# Side-chain requirements at the interface of a nanobody and a transcriptional regulator

The surface covered by the nanobody consisted of a helix and a neighbouring strand on the target, a transcriptional regulator (possibly a single domain of it). The helix presented hydrophobic side chains among charged ones, while the strand offered acidic side chains and an accessible backbone edge.

Target sequence: MNDNEERPVTIITGRVWKRKGGKVEGVHVMLVAPDDDSAVRRALESLAAEGYAEAELDQIGDMDGVPDDEPHLSAYQGALEGEVSIVTFDAPI

Starting nanobody: EVQLVESGGGVVQPGGSLRLSCAASGFTYDTVYEYWYRQAAGIERELIAYISRDGSTDYVDSVKGRFTISRDNSENTMYLQMNSLRAEDTGLYYCARFDFYWDPDRGTIRAKLHWGQGTLVTVSS

The predicted pose of the binder on its target:
């Protein structure tokens, strides 16, 4: 059992829409979860709570270390504290 | 595509009860949450209750103890039992679902919030 202590921060990437037919934003969701299914469900819960009406999640993986720069550094720290951290970008299309 | 139809709204006196239903039809995907929202005239919709896939429920403080959300999976229907109704409960009540599925053609998880059309609840003497 290799995950009975601290788990790596999971990052989920994709796109989100605040409103049907609205402007698309890129998204990174960062959190600590026991498995990928839980990570996806918690990410979708948090995106719904933030008012996003649609999401498309394209990758899930573990972060290899602490990010150097904001906003990801603060998101990483929040994830370690049990938060679901949402970082959005003014993504084209 | 999922379609949601609310029913059970109407006019009721303060202190009265109503039971709302939200019937889902069409292809149903895996669900994260099912919700009841309400909207009073001129303000944004307010989340009032939700039920998770595993049956866990929660409510905003203003309805806690008076409203009960439940689900009948065999009839693909969600309910909101509203007791001890007050004038401030007047509004348009919507059900909503945040569903997701794996899209094998795109290689992604797709998620979307679906809304019903709403059912009107009026609490007045």
């Amino acid at each position: 059992m290799n995950d009975n202590e601290e788990r790596p921060v999971t990052i989920i990437t994709g796109r989100v829409w605040k409103r049907k037919g609205g402007k698309v934003e890129g998204v990174h969701v960062m959190l600590v979860a026991p498995d990928d299914d839980s990570a996806v469900r918690r990410a979708l819960e948090s995106l719904a709570a933030e008012g996003y009406a649609e999401a498309e999640l394209d990758q899930i993986g573990d972060m290899d270390g602490v990010p150097d720069d904001e906003p990801h550094l603060s998101a990483y720290q929040g994830a370690l504290e049990g938060e679901v951290s949402i970082v959005t970008f003014d993504a084209p299309i | 595509e999922v379609q949601l139809v609310e029913s059970g709204g109407g006019v009721v006196q303060p202190g009265g009860s109503l039971r709302l239903s939200c019937a889902a039809s069409g292809f149903t995907y895996d669900t994260v949450y099912e919700y009841w929202y309400r909207q009073a005239a001129g303000i944004e919709r307010e989340l009032i209750a939700y039920i998770s896939r595993d049956g866990s429920t929660d409510y905003v403080d203003s309805v806690k103890g008076r409203f009960t959300i439940s689900r009948d999976n065999s009839e693909n229907t969600m309910y909101l039992q509203m007791n001890s109704l007050r004038a401030e409960d007047t509004g348009l009540y919507y059900c909503a679902r945040f569903d997701f599925y794996w899209d094998p053609d795109r290689g992604t998880i797709r998620a979307k919030l679906h809304w019903g059309q709403g059912t009107l609840v009026t609490v007045s003497s």

In the starting design, the binder's CDR3 paired with the target strand at Ala53, Ala55 and Leu57, while CDR1 and CDR3 side chains covered the helix around target Leu44. Residues are numbered sequentially along each chain, without an antibody numbering scheme.

All structures and effects described here came from computational prediction of the interface, and none was measured. Each variant was built from, and compared with, the best design up to that point, termed the template.

## 1. Val32 to Lys

Binder Val32, in CDR1, rested against target Leu44 and Glu45. Its mutation to lysine was predicted to diminish binding sharply. No reliable complex emerged, possibly because placing a charge beside the leucine outweighed any attraction to the glutamate.

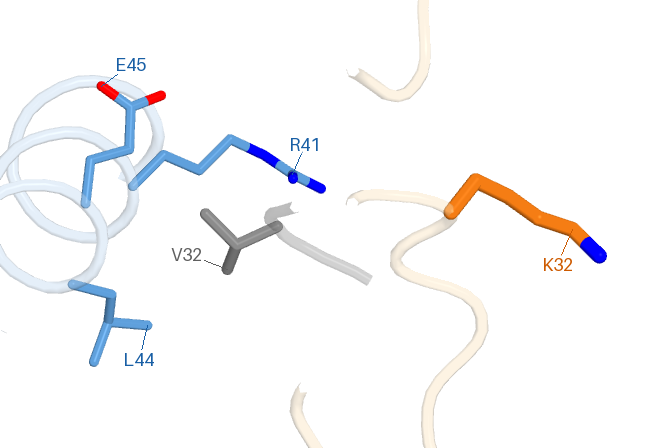
Val32 to Lys, overlaid on the template pose, with the old side chain gray, the new one orange, and target Arg41, Leu44 and Glu45 blue. Only one of the repeated predictions is pictured each time, with dashes for its possible hydrogen bonds; the text counts only contacts that most of the models share.

## 2. Phe98 to Val and Phe100 to Gln

Both CDR3 phenylalanines contacted target Leu44, and binder Phe98 also reached target Ala48. Replacing them together was predicted to diminish binding greatly, leaving the nanobody's position uncertain. Smaller or polar side chains probably covered the hydrophobic patch poorly, although the mutations were not assessed separately.

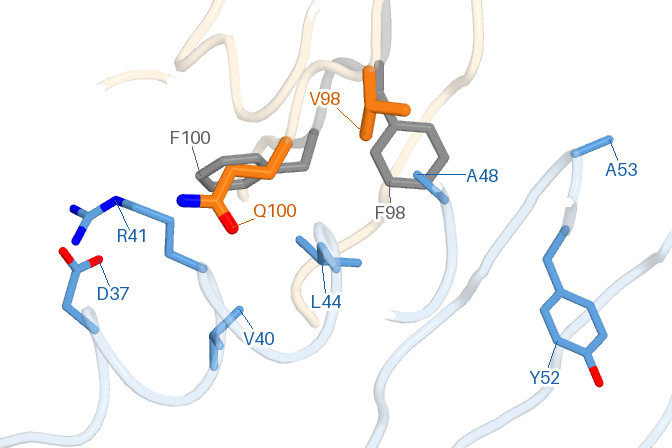
Phe98 to Val and Phe100 to Gln, near target Val40, Leu44 and Ala48.

## 3. Ala111 to Trp

In CDR3, Ala111 touched target Leu44 and shared a backbone hydrogen bond with target Ala55. Predicted binding was much diminished by tryptophan. The variant had no dependable pose, suggesting that the indole was too large to fit where the backbones met.

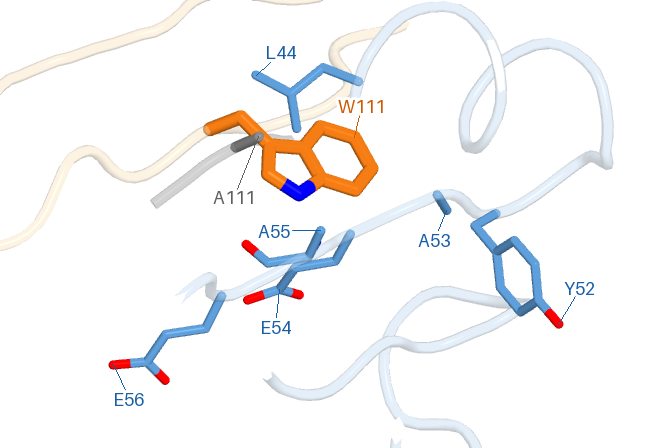
Ala111 to Trp, overlaid on the template pose, with target Leu44 and Tyr52 through Glu56.

## 4. Arg53 to Ser

The binder's Arg53, in CDR2, lay near the similarly charged Arg41 of the target. Serine was predicted to boost binding, and this variant became the template. The new residue formed a hydrogen bond with target Arg41, so the gain plausibly came from exchanging electrostatic repulsion for a favorable polar contact.

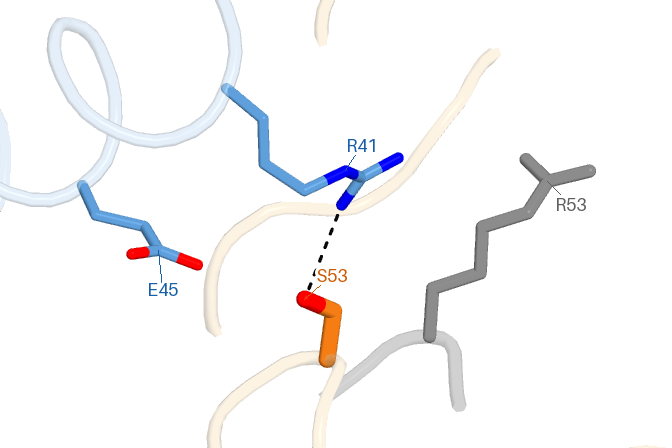
Binder Arg53 to Ser, beside target Arg41 and Glu45.

## 5. Lys112 to Arg

Lys112 of CDR3 only grazed target Ala53 and Glu54. Arginine, which kept the positive charge, was predicted to diminish binding severely. The nanobody could not be placed with confidence, and the lysine's marginal contacts did not explain so large an effect.

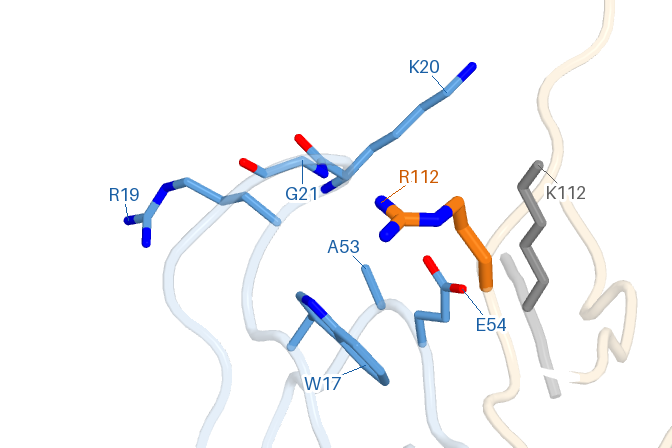
Lys112 to Arg, overlaid on the template pose, near target Lys20, Ala53 and Glu54.

## 6. Asp30 to Ser and Leu113 to Gly

Asp30 of CDR1 made glancing contact with target Arg41, whereas Leu113 of CDR3 both lay against target Ala53 and hydrogen-bonded to its backbone. Together, the mutations were predicted to diminish binding markedly, and no convincing arrangement remained. Glycine may have loosened the end of the paired strand, though a contribution from Ser30 could not be excluded.

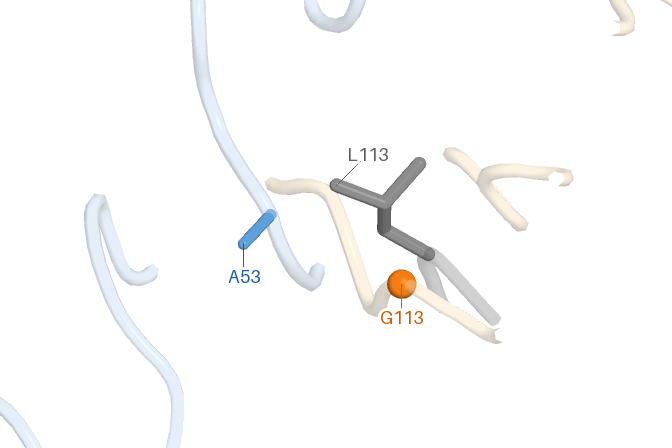
Leu113 to Gly, overlaid on the template pose, with target Ala53.

## 7. Thr31 to Val and Lys112 to Arg

Thr31 of CDR1 made a backbone hydrogen bond to target Arg41, and binder Lys112 brushed target Ala53 and Glu54. This combination was predicted to boost binding, and both mutations were carried forward. Val31 kept the hydrogen bond, while Arg112 settled against target Glu54, albeit near the positive charge of target Lys20. Because Arg112 alone had been unfavorable in the same template, Val31 appeared to make the difference in this pairing, for reasons the contacts did not reveal.

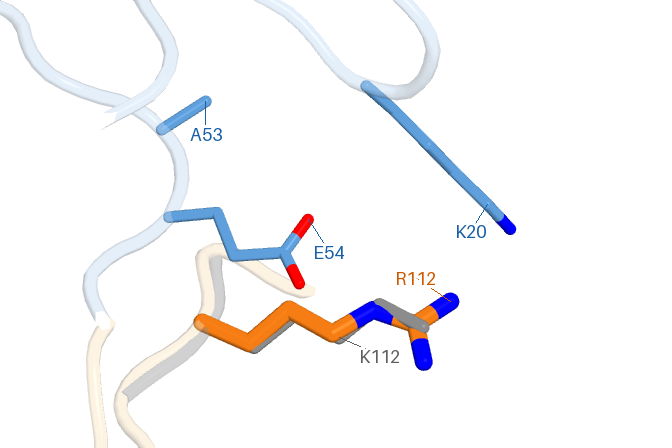
Lys112 to Arg, with target Lys20, Ala53 and Glu54.

## 8. Phe100 to Leu

The ring of binder Phe100 now lay across target Arg41 and Leu44. With leucine in its place, predicted binding was strongly diminished and the pose became unreliable. Hydrophobicity alone seemed insufficient, perhaps because a broad aromatic face covered the helix more fully.

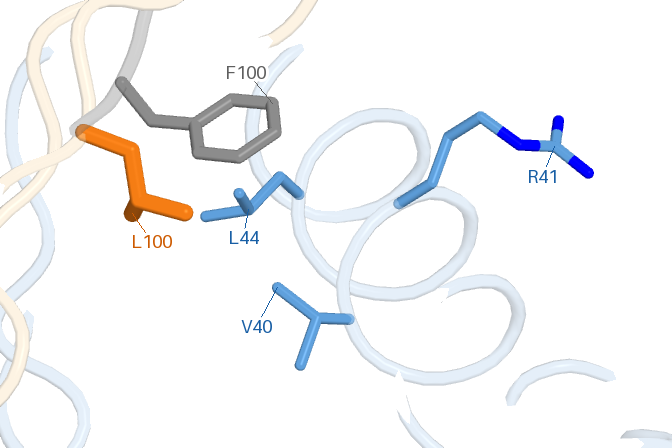
Phe100 to Leu, facing target Val40, Arg41 and Leu44.

## 9. Val32 to Leu and Asp105 to Gly

Binder Val32 touched target Leu44 and Glu45, while Asp105 of CDR3 had no persistent partner on the target. The pair of mutations was predicted to diminish binding. Leu32 additionally reached target Arg41, and binder Arg112 gained a salt bridge with target Glu54, but binder Phe98 lost contact with target Leu44. Either the bulkier leucine or a more flexible CDR3 could have disturbed the central packing.

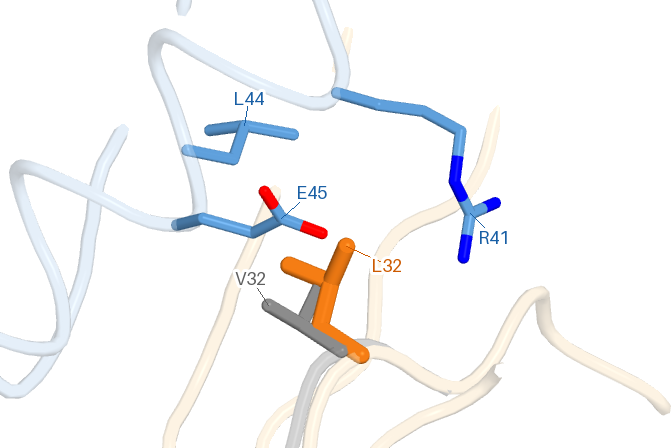
Val32 to Leu, alongside target Arg41, Leu44 and Glu45.

## 10. Arg112 to Val and Leu113 to Val

Binder Arg112 leaned on target Glu54 near target Lys20, and binder Leu113 held target Ala53 through packing and a backbone hydrogen bond. Valine at both positions was predicted to diminish binding greatly. No trustworthy complex was obtained; the shorter, β-branched side chains may have fitted this end of the strand poorly.

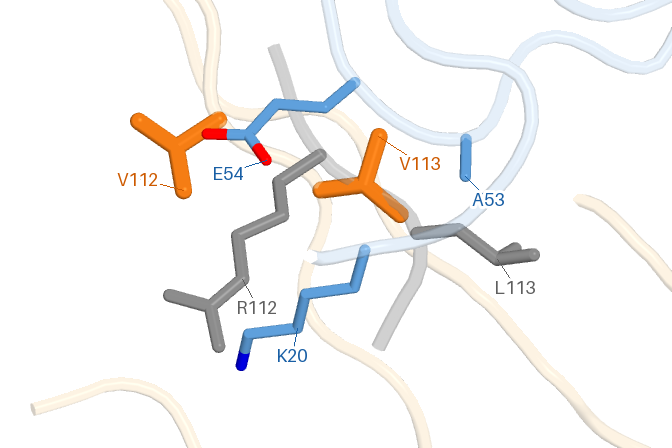
Arg112 to Val and Leu113 to Val, with target Lys20, Ala53 and Glu54.

## 11. Tyr33 to Phe and Ile109 to Val

Tyr33 of CDR1 covered target Glu45 and Ala48. Ile109 of CDR3 contacted target Val40 and Leu57, pairing with the latter's backbone. Removing a hydroxyl from one and a methyl group from the other was predicted to diminish binding steeply. The pose was no longer well defined, which could reflect lost polarity near the glutamate, looser hydrophobic packing, or both.

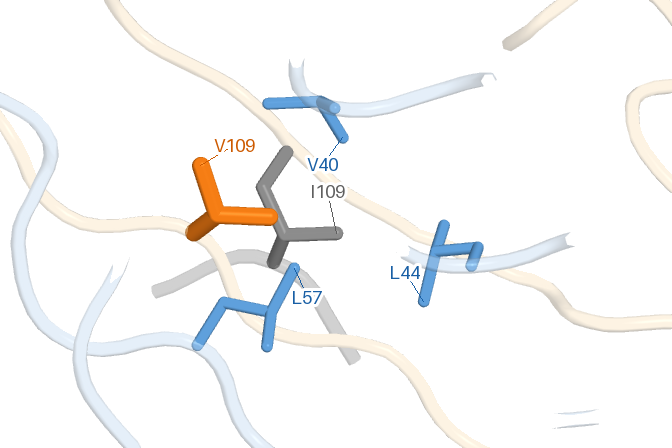
Ile109 to Val, among target Val40, Leu44 and Leu57.

## 12. Phe100 to Tyr and Ala111 to Tyr

Both binder residues touched target Leu44, with Phe100 also meeting target Arg41 and Ala111 bonding to the backbone of target Ala55. The tyrosines were predicted to diminish binding drastically, and no clear binding mode survived. Crowding at position 111 would agree with variant 3, although the added hydroxyl at position 100 might also have mattered.

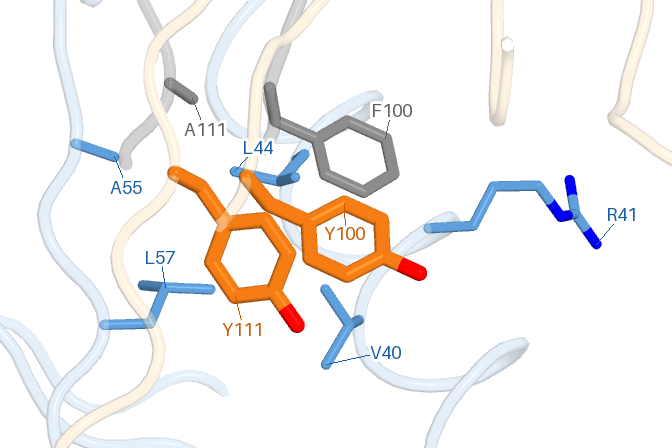
Phe100 to Tyr and Ala111 to Tyr, near target Arg41, Leu44 and Ala55.

## 13. Ile109 to Asn and Ala111 to Gly

These CDR3 residues paired with the target backbone at Leu57 and Ala55, while their side chains met target Val40, Leu57 and Leu44. Predicted binding was heavily diminished by the double mutation. The nanobody lacked a settled placement, plausibly because asparagine and glycine together reduced nonpolar contact and made the strand less stable.

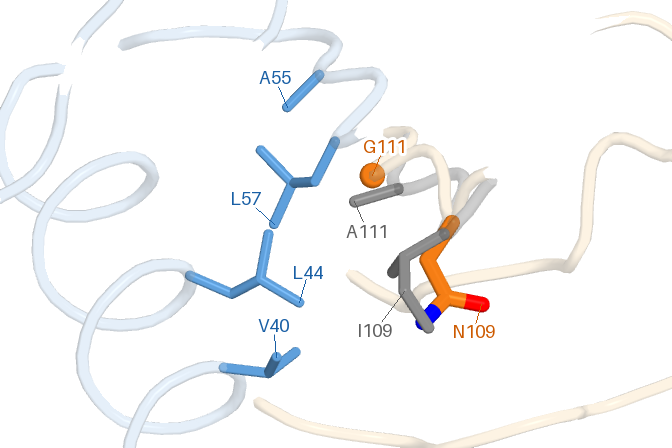
Ile109 to Asn and Ala111 to Gly, overlaid on the template pose, with target Val40, Leu44, Ala55 and Leu57.

## 14. Tyr33 to Arg

Binder Tyr33 lay over Glu45 and Ala48 of the target helix. Arginine was predicted to boost binding and was retained in the template. It preserved those contacts, extended to target Ala49 and formed a salt bridge with target Glu45, suggesting that a long side chain with a positive tip suited this partly nonpolar, partly acidic surface.

Nearby, binder Asp30 gained a salt bridge with target Arg41, and binder Ser52 a hydrogen bond to target Glu45. In exchange, binder Val31 and Ser53 lost their hydrogen bonds to target Arg41, and binder Ala111 its contact with target Leu44.

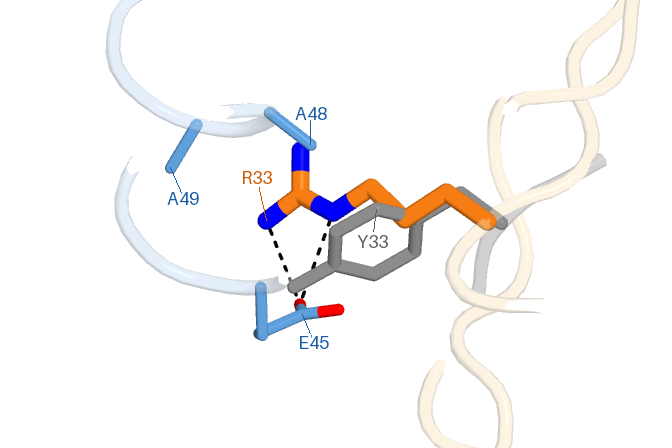
Tyr33 to Arg, beside target Glu45, Ala48 and Ala49.

## 15. Thr108 to Asp

Thr108 of CDR3 hydrogen-bonded to target Glu56 and lay along the strand from there to Asp58. Aspartate was predicted to diminish binding sharply. No reliable pose was found, probably because the new carboxylate was repelled by these acidic residues.

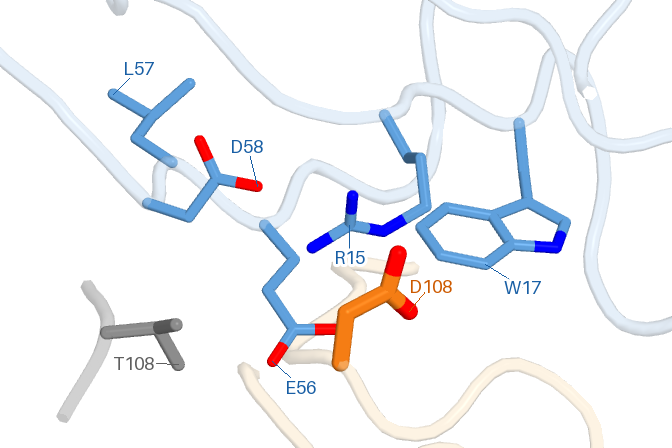
Thr108 to Asp, overlaid on the template pose, near target Glu56, Leu57 and Asp58.

## 16. Val32 to His and Thr108 to Lys

Binder Val32 met target Leu44 and Glu45, while binder Thr108 contacted target Glu56 through Asp58. Mutating both was predicted to diminish binding severely, leaving the geometry unresolved. Any attraction of lysine to the acidic strand may have been outweighed by loss of the threonine's hydrogen bond or by a poor fit of histidine against the helix.

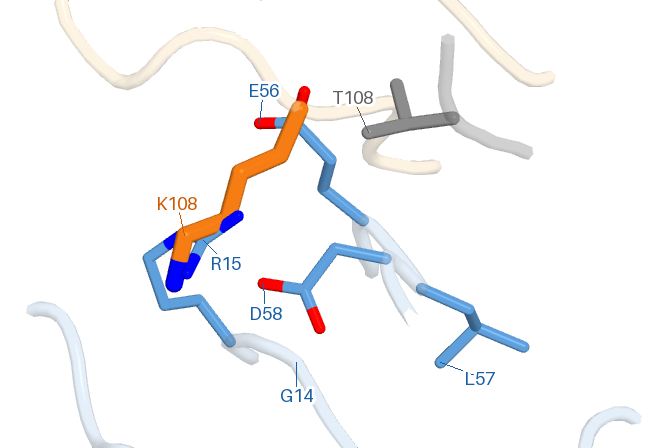
Thr108 to Lys, overlaid on the template pose, near target Arg15, Glu56 and Asp58.

## 17. Val32 to Lys and Ser52 to Asn

Target Glu45 received a hydrogen bond from Ser52 of CDR2 and, with target Leu44, supported binder Val32. Lysine and asparagine together greatly diminished predicted binding, and the complex could not be modelled dependably. Given variant 1, Lys32 may have been sufficient cause, so the effect of Asn52 remained unknown.

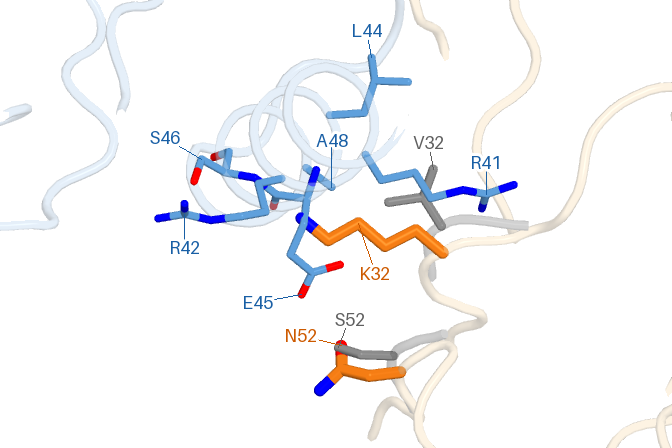
Val32 to Lys and Ser52 to Asn, overlaid on the template pose, near target Arg41, Leu44 and Glu45.

## 18. Phe100 to Trp and Arg112 to Trp

Binder Phe100 covered target Arg41 and Leu44, whereas binder Arg112 now only skimmed target Ala53 and Glu54. Tryptophan at both sites was predicted to diminish binding. Trp112 rested on target Glu54, and Trp100 retained target Leu44 but lost target Arg41. A less complementary ring at position 100 or the loss of positive charge near the acidic strand could have been responsible.

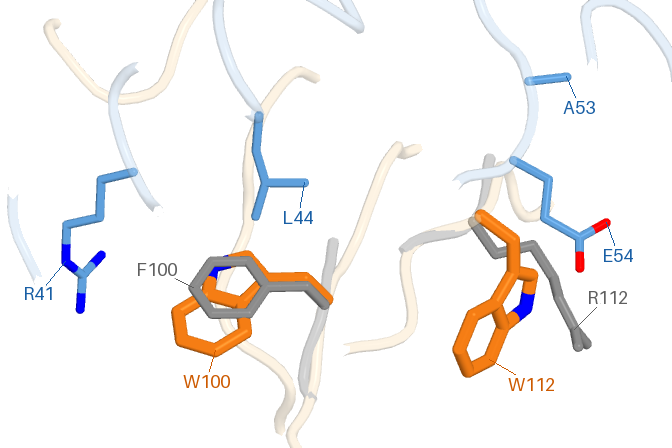
Phe100 to Trp and Arg112 to Trp, with target Arg41, Leu44, Ala53 and Glu54.

## The final design and the preferences of the target

Variant 14 ranked best overall. It carried Thr31 to Val, Tyr33 to Arg, Arg53 to Ser and Lys112 to Arg, which together were predicted to boost binding greatly over the starting design.

Final nanobody: EVQLVESGGGVVQPGGSLRLSCAASGFTYDVVREYWYRQAAGIERELIAYISSDGSTDYVDSVKGRFTISRDNSENTMYLQMNSLRAEDTGLYYCARFDFYWDPDRGTIRARLHWGQGTLVTVSS

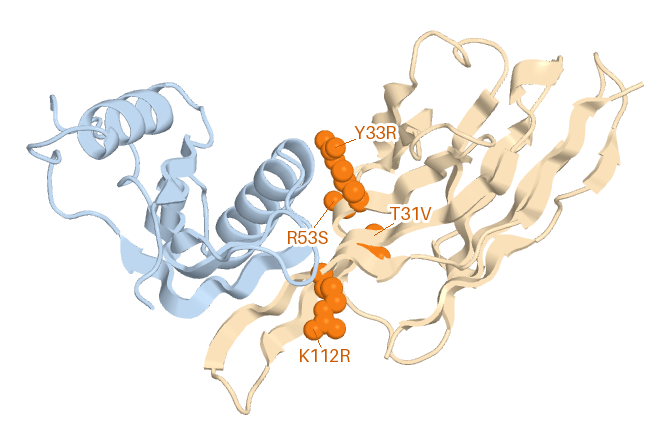
The final complex, with the target pale blue, the binder pale orange, and side chains that differ from the start as orange spheres.

Over the target helix, the predictions favored hydrophobic cover around Leu44, supplied by the binder's compact Val32 and aromatic Phe98 and Phe100. At the rim they favored complementary polar groups: binder Arg33 and Ser52 toward target Glu45, binder Asp30 toward target Arg41, and a small neutral residue at binder position 53.

Along the target strand, the preferred designs kept backbone pairing through binder Ile109, Ala111 and Leu113, with a small side chain between the larger hydrophobic ones. Binder Thr108 offered a neutral hydrogen-bonding group, while binder Arg106 and Arg110 formed salt bridges with target Glu56 and Glu54, respectively. Binder Arg112 was favored only in the company of Val31.

The predictions argued most directly against binder lysine at position 32, arginine at 53, leucine at 100, aspartate at 108 and a bulky aromatic at 111. Shortening Ile109 or Leu113 was also disfavored, although that evidence came only from paired mutations.